User: The target is a YkgJ family cysteine cluster protein from Geobacteraceae.

Target sequence: MEWEREWVKAVAAVDAVFQALPQEKAHRLHELSRAMVALKERMQRLVEQVEAAESCAGCGGACCVCGKYHFSAADLLAYRATGEPLFSPRFDNGLCPYLGEPGCLIPPGYRPFNCITFNCELIEDRLAHSDVSRFYLMERELKGLYAEIRSLFPGGAMDGPLLRHAVPAP

Starting minibinder: MDDDEDRRKEKKRYFARLQIIYAMREFAEILAKAMLEEIEEKRDDDDDDEEAEEAIEIVLEFYQEVMSILDKLQNEVEDEFFSQ

Computed backbone of the complex, before any changes:
Amino acid sequence: MEWEREWVKAVAAVDAVFQALPQEKAHRLHELSRAMVALKERMQRLVEQVEAAESCAGCGGACCVCGKYHFSAADLLAYRATGEPLFSPRFDNGLCPYLGEPGCLIPPGYRPFNCITFNCELIEDRLAHSDVSRFYLMERELKGLYAEIRSLFPGGAMDGPLLRHAVPAP
Amino acid sequence: MDDDEDRRKEKKRYFARLQIIYAMREFAEILAKAMLEEIEEKRDDDDDDEEAEEAIEIVLEFYQEVMSILDKLQNEVEDEFFSQ
């Protein structure tokens, strides 16, 4: 219950910031968000040539246990700037709240930085050297896009995880 | 190339440190919840329970202090990684 309430509060807070953006910043956010989505989709396509989705399905998402803290305010801003419908997280399974029945609820272009850039050694060891190099170049470009989105909001207001902590209740 | 190996090491360091922080967040939440549940189990309904309310405040205050320290540490880890 606590995390569902925190999610609703956090989304509302980011929505308020998004709706208050000056026109110039809103245009820039839209441009950066579109670039970010496209880049993440390219990064995902690169690793899919070695069947990354099948490998993750086989392990049951073991590395996703800590995913709750990966989804950032910037990731939510990308949803709002591009009009993608936001998912509903699940806090009742002891795993990542963004993991659903068929797999991750987050489309590749909207996945958090940590999620789209993490490749376990099984995946990375199977990629050609040139593809690994290309992936890391795209990762550096992605860092830059996140930095630009963050710079639109003074004082680091949109830095870090969307969900930080819930107030515990008995 | 050698730059790719350095980036791989940096990313492993970043993820390992984040995983430790995340584990600390989850453990702090579990402990705080358990302590609050114990206070509620011992709550007596023949008083206005000022003692229980004080105990709850102590737990929640320190939990928030711990989470604030973890927030600061996580910001440092993320700032280091994204400045590269």
């Amino acid at each position: 219950m606590e995390w569902e309430r925190e999610w609703v509060k956090a989304v509302a807070a980011v929505d308020a910031v998004f709706q208050a953006l000056p026109q110039e910043k809103a245009h820039r956010l839209h441009e950066l968000s579109r670039a970010m989505v496209a880049l993440k989709e390219r990064m995902q396509r690169l690793v899919e040539q070695v069947e990354a989705a099948e490998s993750c399905a086989g392990c049951g998402g073991a590395c996703c246990v800590c995913g709750k803290y990966h989804f950032s305010a910037a990731d939510l801003l990308a949803y709002r700037a591009t009009g993608e419908p936001l998912f509903s997280p699940r806090f009742d399974n002891g795993l990542c709240p963004y993991l659903g029945e068929p797999g991750c609820l987050i489309p590749p272009g909207y996945r958090p930085f940590n999620c789209i850039t993490f490749n376990c050694e099984l995946i990375e060891d199977r990629l050609a050297h040139s593809d690994v190099s290309r992936f890391y170049l795209m990762e550096r470009e992605l860092k830059g896009l996140y930095a630009e989105i963050r710079s639109l909001f003074p004082g680091g207001a949109m830095d870090g995880p969307l969900l930080r902590h819930a107030v515990p209740a008995p | 190339m050698d730059d790719d190996e350095d980036r791989r090491k940096e990313k492993k360091r970043y993820f390992a440190r984040l995983q430790i922080i995340y584990a600390m967040r989850e453990f702090a939440e579990i402990l705080a919840k358990a302590m609050l549940e114990e206070i509620e189990e011992k709550r007596d309904d023949d008083d206005d329970d000022e003692e229980a309310e004080e105990a709850i405040e102590i737990v929640l205050e320190f939990y928030q202090e711990v989470m604030s320290i973890l927030d600061k540490l996580q910001n440092e880890v993320e700032d280091e990684f994204f400045s590269q």

Reply: All structures and binding effects here come from computation, not measurement.

User: The binder's Tyr22 rests against target Cys66, Tyr69 and His70, hydrogen-bonding to the last. Does Y22L weaken binding?

Reply: No, predicted binding looks unaffected, so the starting design remains our template. Leucine keeps the contacts with target Cys66 and His70, suggesting that the hydrogen bond is dispensable.

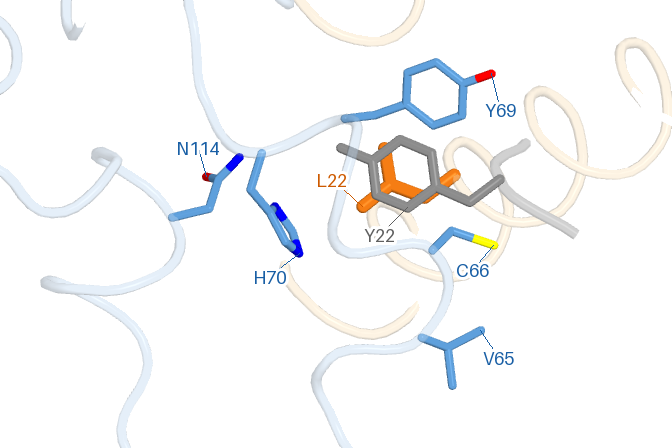
Y22L near target Cys66, Tyr69 and His70, with the old side chain gray, the new one orange and target residues blue. Here and below, any dashes link polar atoms that lie close in one sampled model; the text counts only contacts that most of the models share.

User: Binder Glu37 and Glu40 touch target Pro170, Leu60 touches target Pro168, and Glu78 grazes the surface. Do E37T, E40K, L60M and E78T make this binder stickier?

Reply: No, it is modelled as about equally sticky, and the template stays. Met60 reaches target Val167 as well as Pro168, while positions 37 and 40 largely release Pro170. Small gains and losses may cancel.

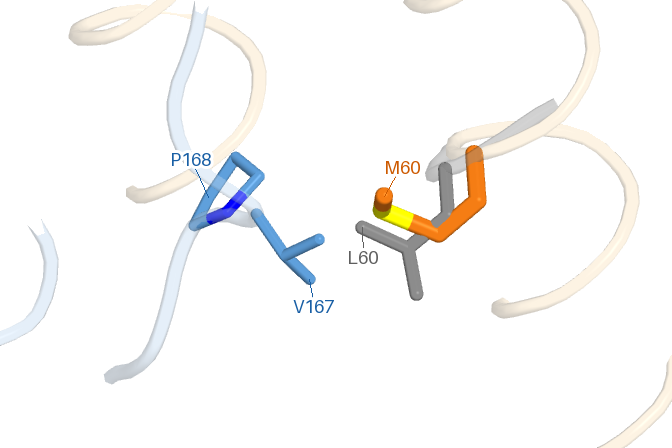
L60M beside target Val167 and Pro168.

User: Binder Glu40 meets target Pro170, and Glu78 brushes target Arg150, Gly160 and Pro161. Do E40D and E78P compromise binding?

Reply: No, the design is predicted to match the template, which we keep. The shorter Asp40 has no lasting contact, and Pro78 only skims target Lys143. Neither glutamate seems essential.

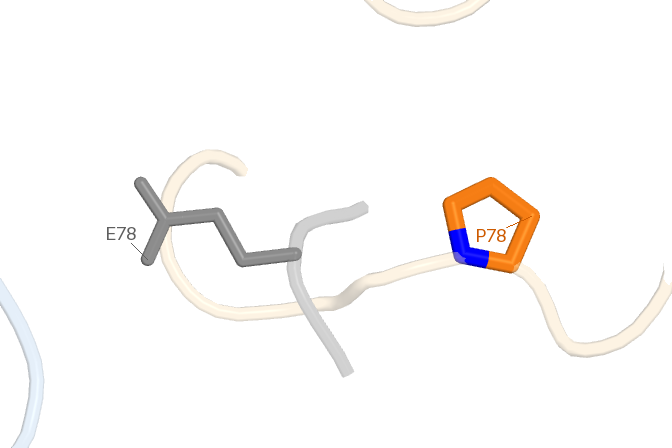
E78P, with the old binder laid onto the new pose and no target residue close enough to draw.

User: Binder Arg8 forms salt bridges with target Glu124 and Asp125, and Glu29 hydrogen-bonds to target Trp3. True or false: R8K with E29D would outperform the template.

Reply: False, the two are expected to tie, so neither replacement is kept. Lys8 lies against target Tyr136 instead, and Asp29 hardly reaches target Trp3. The lost polar contacts may be worth little in competition with water.

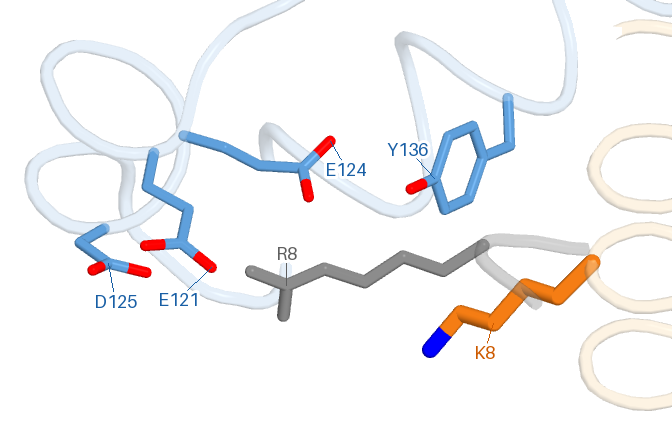
R8K among target Glu121, Glu124, Asp125 and Tyr136.

User: How would you characterise the impact of E29Y, replacing that same glutamate against target Trp3?

Reply: The bound state is predicted to be stabilised, and this design becomes the template. Tyr29 nestles against target Trp3, Ala166 and Pro168 and hydrogen-bonds to Glu2. A ring probably covers this nonpolar patch better than either glutamate or aspartate can.

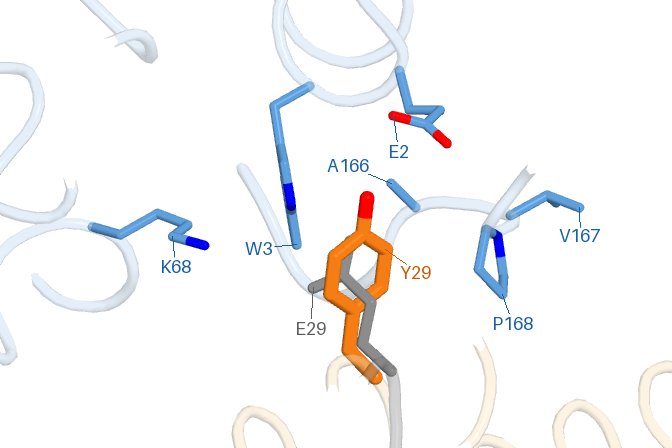
E29Y with target Glu2, Trp3, Ala166 and Pro168.

User: Binder Asp4 now only grazes target Ser133. Does D4Y weaken binding?

Reply: No, computed binding is about the same, and Asp4 stays. Tyrosine contacts target His129, Val132 and Tyr136 and hydrogen-bonds to the histidine. Salt bridges elsewhere come and go, and the contacts don't explain why the extra packing brings no gain.

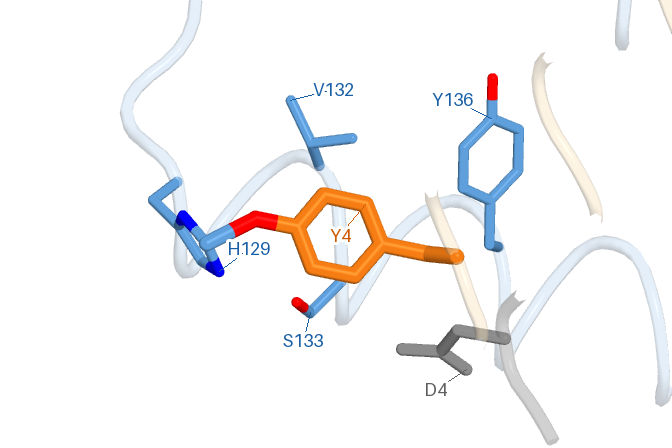
D4Y near target His129, Val132, Ser133 and Tyr136.

User: Binder Glu26 pairs with target Lys68 and hydrogen-bonds to Tyr69. Binder Glu37 touches target Pro170, while Ala32 and Glu78 make glancing contacts. Do E26F, A32S, E37W and E78D make the binder stickier?

Reply: No, it is predicted to be less sticky, and all four are dropped. No reliable bound arrangement emerges. Phenylalanine cannot supply Glu26's charge or hydrogen bond, which is a plausible cause, but the other replacements could also contribute.

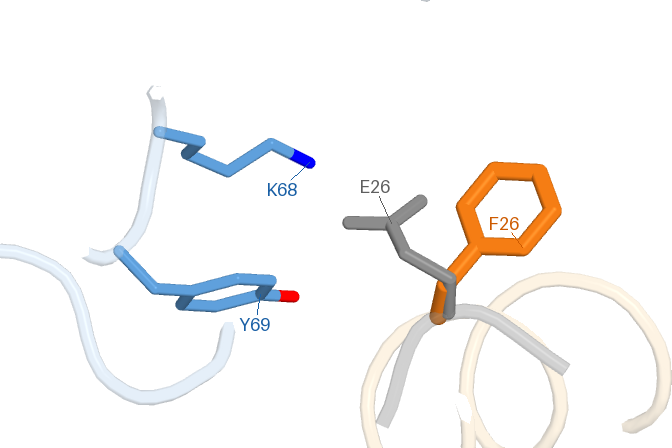
E26F beside target Lys68 and Tyr69.

User: Binder Asn75 hydrogen-bonds to target Arg164, and Phe81 sits against target Phe113 and Lys143. Do N75I and F81Y compromise binding?

Reply: No, they are a predicted improvement, and both enter the template. Ile75 leans on target Asp159. Tyr81 preserves the ring's contacts and adds a hydrogen bond to target Glu139. Either the new packing or the added hydroxyl could be responsible, or both.

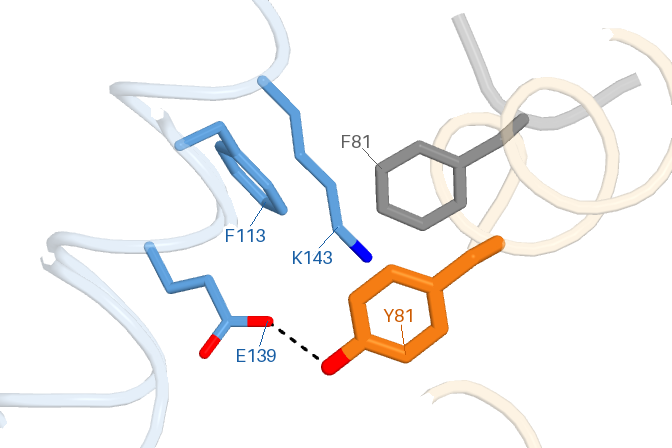
F81Y with target Phe113, Glu139 and Lys143.

User: Binder Asp79 has no persistent target contact. True or false: D79K would outperform the template.

Reply: True, it is expected to bind better, and it becomes the template. Lys79 forms a salt bridge with target Asp159, with no other contacts changing. The starting design places Asp79 near that same acid, so reversing the charge probably turns a repulsion into an attraction.

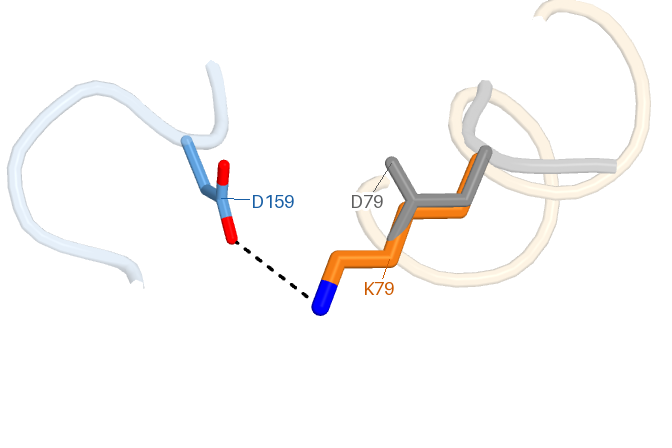
D79K beside target Asp159.

User: Binder Tyr22 touches target Cys66 and hydrogen-bonds to His70 and the Tyr69 backbone. Binder Gln64 brushes target Val167, Asp71 meets target Arg164, and Glu10 has no steady partner. How would you characterise the impact of E10L, Y22F, Q64L and D71N?

Reply: The modelled complex is stabilised, and all four are carried forward. Phe22 retains the ring packing, Leu64 settles on target His165, Asn71 stays against target Arg164, and Leu10 remains unengaged. Better nonpolar coverage may help, though no single replacement can take the credit.

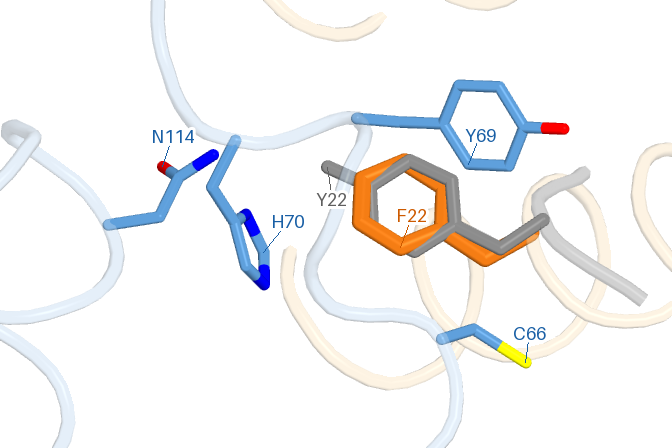
Y22F among target Cys66, Tyr69 and His70.

User: In this template, Asp4 touches target His129 and hydrogen-bonds to Ser133, while binder Gln84 skims target Lys143. Do D4V and Q84N weaken binding?

Reply: No, binding looks unaffected in the prediction, and the template stands. Val4 touches the same neighbours without the hydrogen bond, and Asn84 remains marginal. With aspartate, tyrosine and valine all tolerated, position 4 seems undemanding.

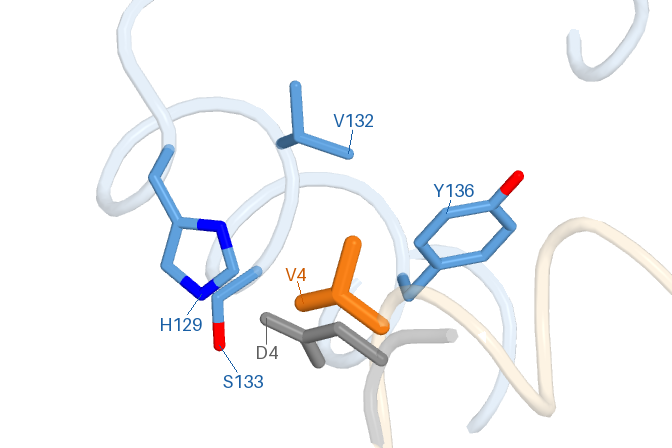
D4V near target His129 and Ser133.

User: Binder Lys11 pairs with target Glu139 and hydrogen-bonds to the Thr117 backbone. Binder Tyr63 hydrogen-bonds to target Ala166's backbone and lies against Pro168. Binder Asp4 is as before, and Leu18 grazes target Asn114. Do D4N, K11E, L18H and Y63S make the binder stickier?

Reply: No, it is predicted to be far less sticky, so the template stays. The bound arrangement is too uncertain to describe new contacts. Glu11 would probably repel target Glu139, and Ser63 lacks tyrosine's reach, but this design cannot separate the four effects.

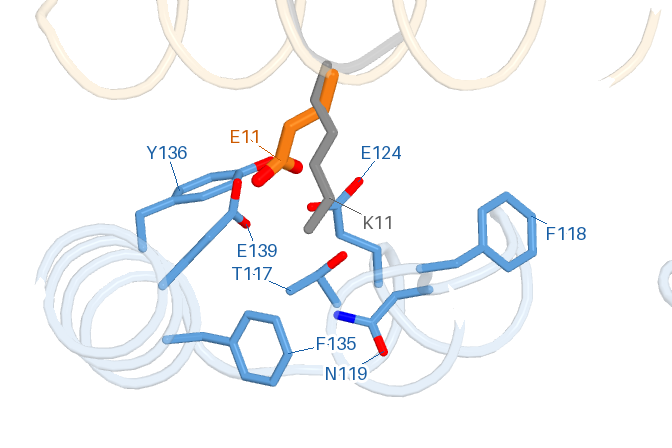
K11E laid onto the earlier design's pose, near target Thr117, Glu124, Tyr136 and Glu139.

User: Binder Arg25 lies along target Tyr69 and hydrogen-bonds to the backbone of target Arg164. Does R25K compromise binding?

Reply: No, its computed binding matches the template's, and Arg25 stays. Lysine keeps the Tyr69 contact, while binder Asn71 picks up a hydrogen bond to the Arg164 backbone, perhaps compensating for the one lost.

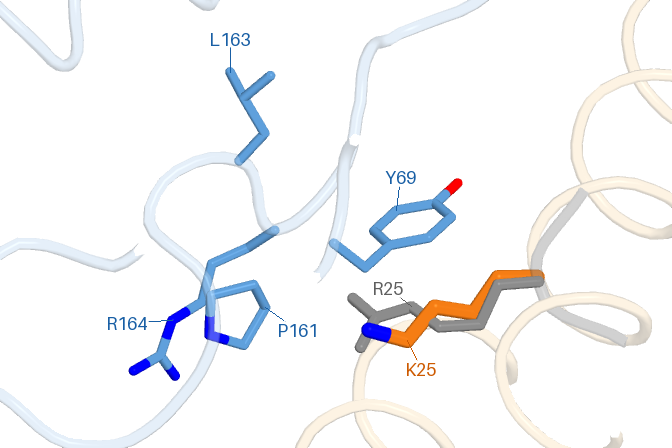
R25K with target Tyr69, Pro161, Leu163 and Arg164.

User: Binder Phe82 contacts target Phe113, Lys143, Tyr146 and Arg150. True or false: F82L would outperform the template.

Reply: False, the prediction is a tie, and Phe82 is retained. Leucine reaches only target Phe113 and Lys143, which suggests that covering those two is enough.

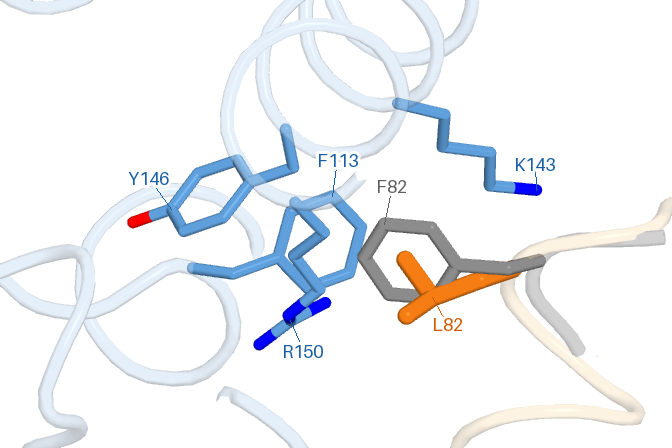
F82L among target Phe113, Lys143, Tyr146 and Arg150.

User: Binder Leu18 scarcely reaches target Asn114. How would you characterise the impact of L18K?

Reply: The bound state is predicted to be destabilised, so Leu18 stays. Lysine gains both packing and a hydrogen bond with target Asn114, but no salt bridge. Partly burying an unpaired charge may cost more than those contacts repay.

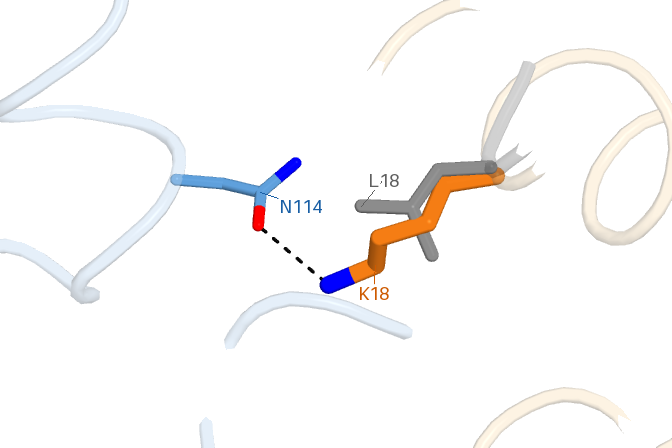
L18K beside target Asn114.

User: Binder Glu37 touches target Pro170, and Tyr63 engages target Ala166 and Pro168. Do E37D and Y63S weaken binding?

Reply: Yes, predicted binding weakens, and neither is kept. Both new residues lose steady contact, and binder Lys33 and Leu36 lose interactions too. An earlier design tolerates losing Glu37's contact, so Y63S is the likelier cause, although it is never tried alone.

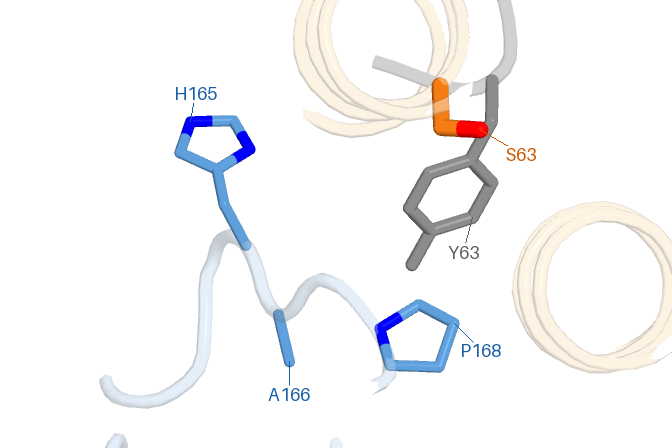
Y63S near target His165, Ala166 and Pro168.

User: Which design is best overall?

Reply: The template carrying E10L, Y22F, E29Y, Q64L, D71N, N75I, D79K and F81Y is predicted to bind far better than the start, with a confidently modelled interface.

Its sequence: MDDDEDRRKLKKRYFARLQIIFAMREFAYILAKAMLEEIEEKRDDDDDDEEAEEAIEIVLEFYLEVMSILNKLQIEVEKEYFSQ

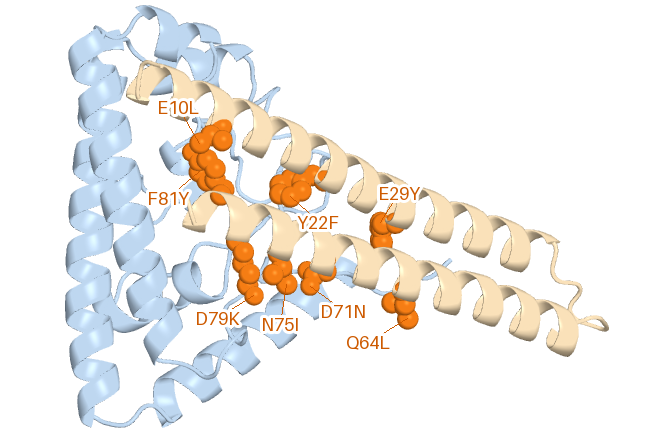
The final complex, with the target pale blue, the binder pale orange and side chains that differ from the start as orange spheres.

User: What does this target want from a binder?

Reply: The predictions most clearly favour tyrosine at binder position 29, against target Trp3 and Pro168, and a positive charge at 79, opposite target Asp159. They also favour bulky side chains along the target's tail, namely binder Tyr63, Leu64 and Ile75, plus Tyr81 beside target Glu139, though that evidence comes from grouped replacements. With the same caveat, they favour keeping binder Lys11 and Glu26 paired with target Glu139 and Lys68.

Binder positions 22 and 82 accept a ring or leucine, and 4, 40 and 78 look permissive. The predictions disfavour lysine at 18, and probably also an acid at 11, losing the acid at 26 and shrinking Tyr63.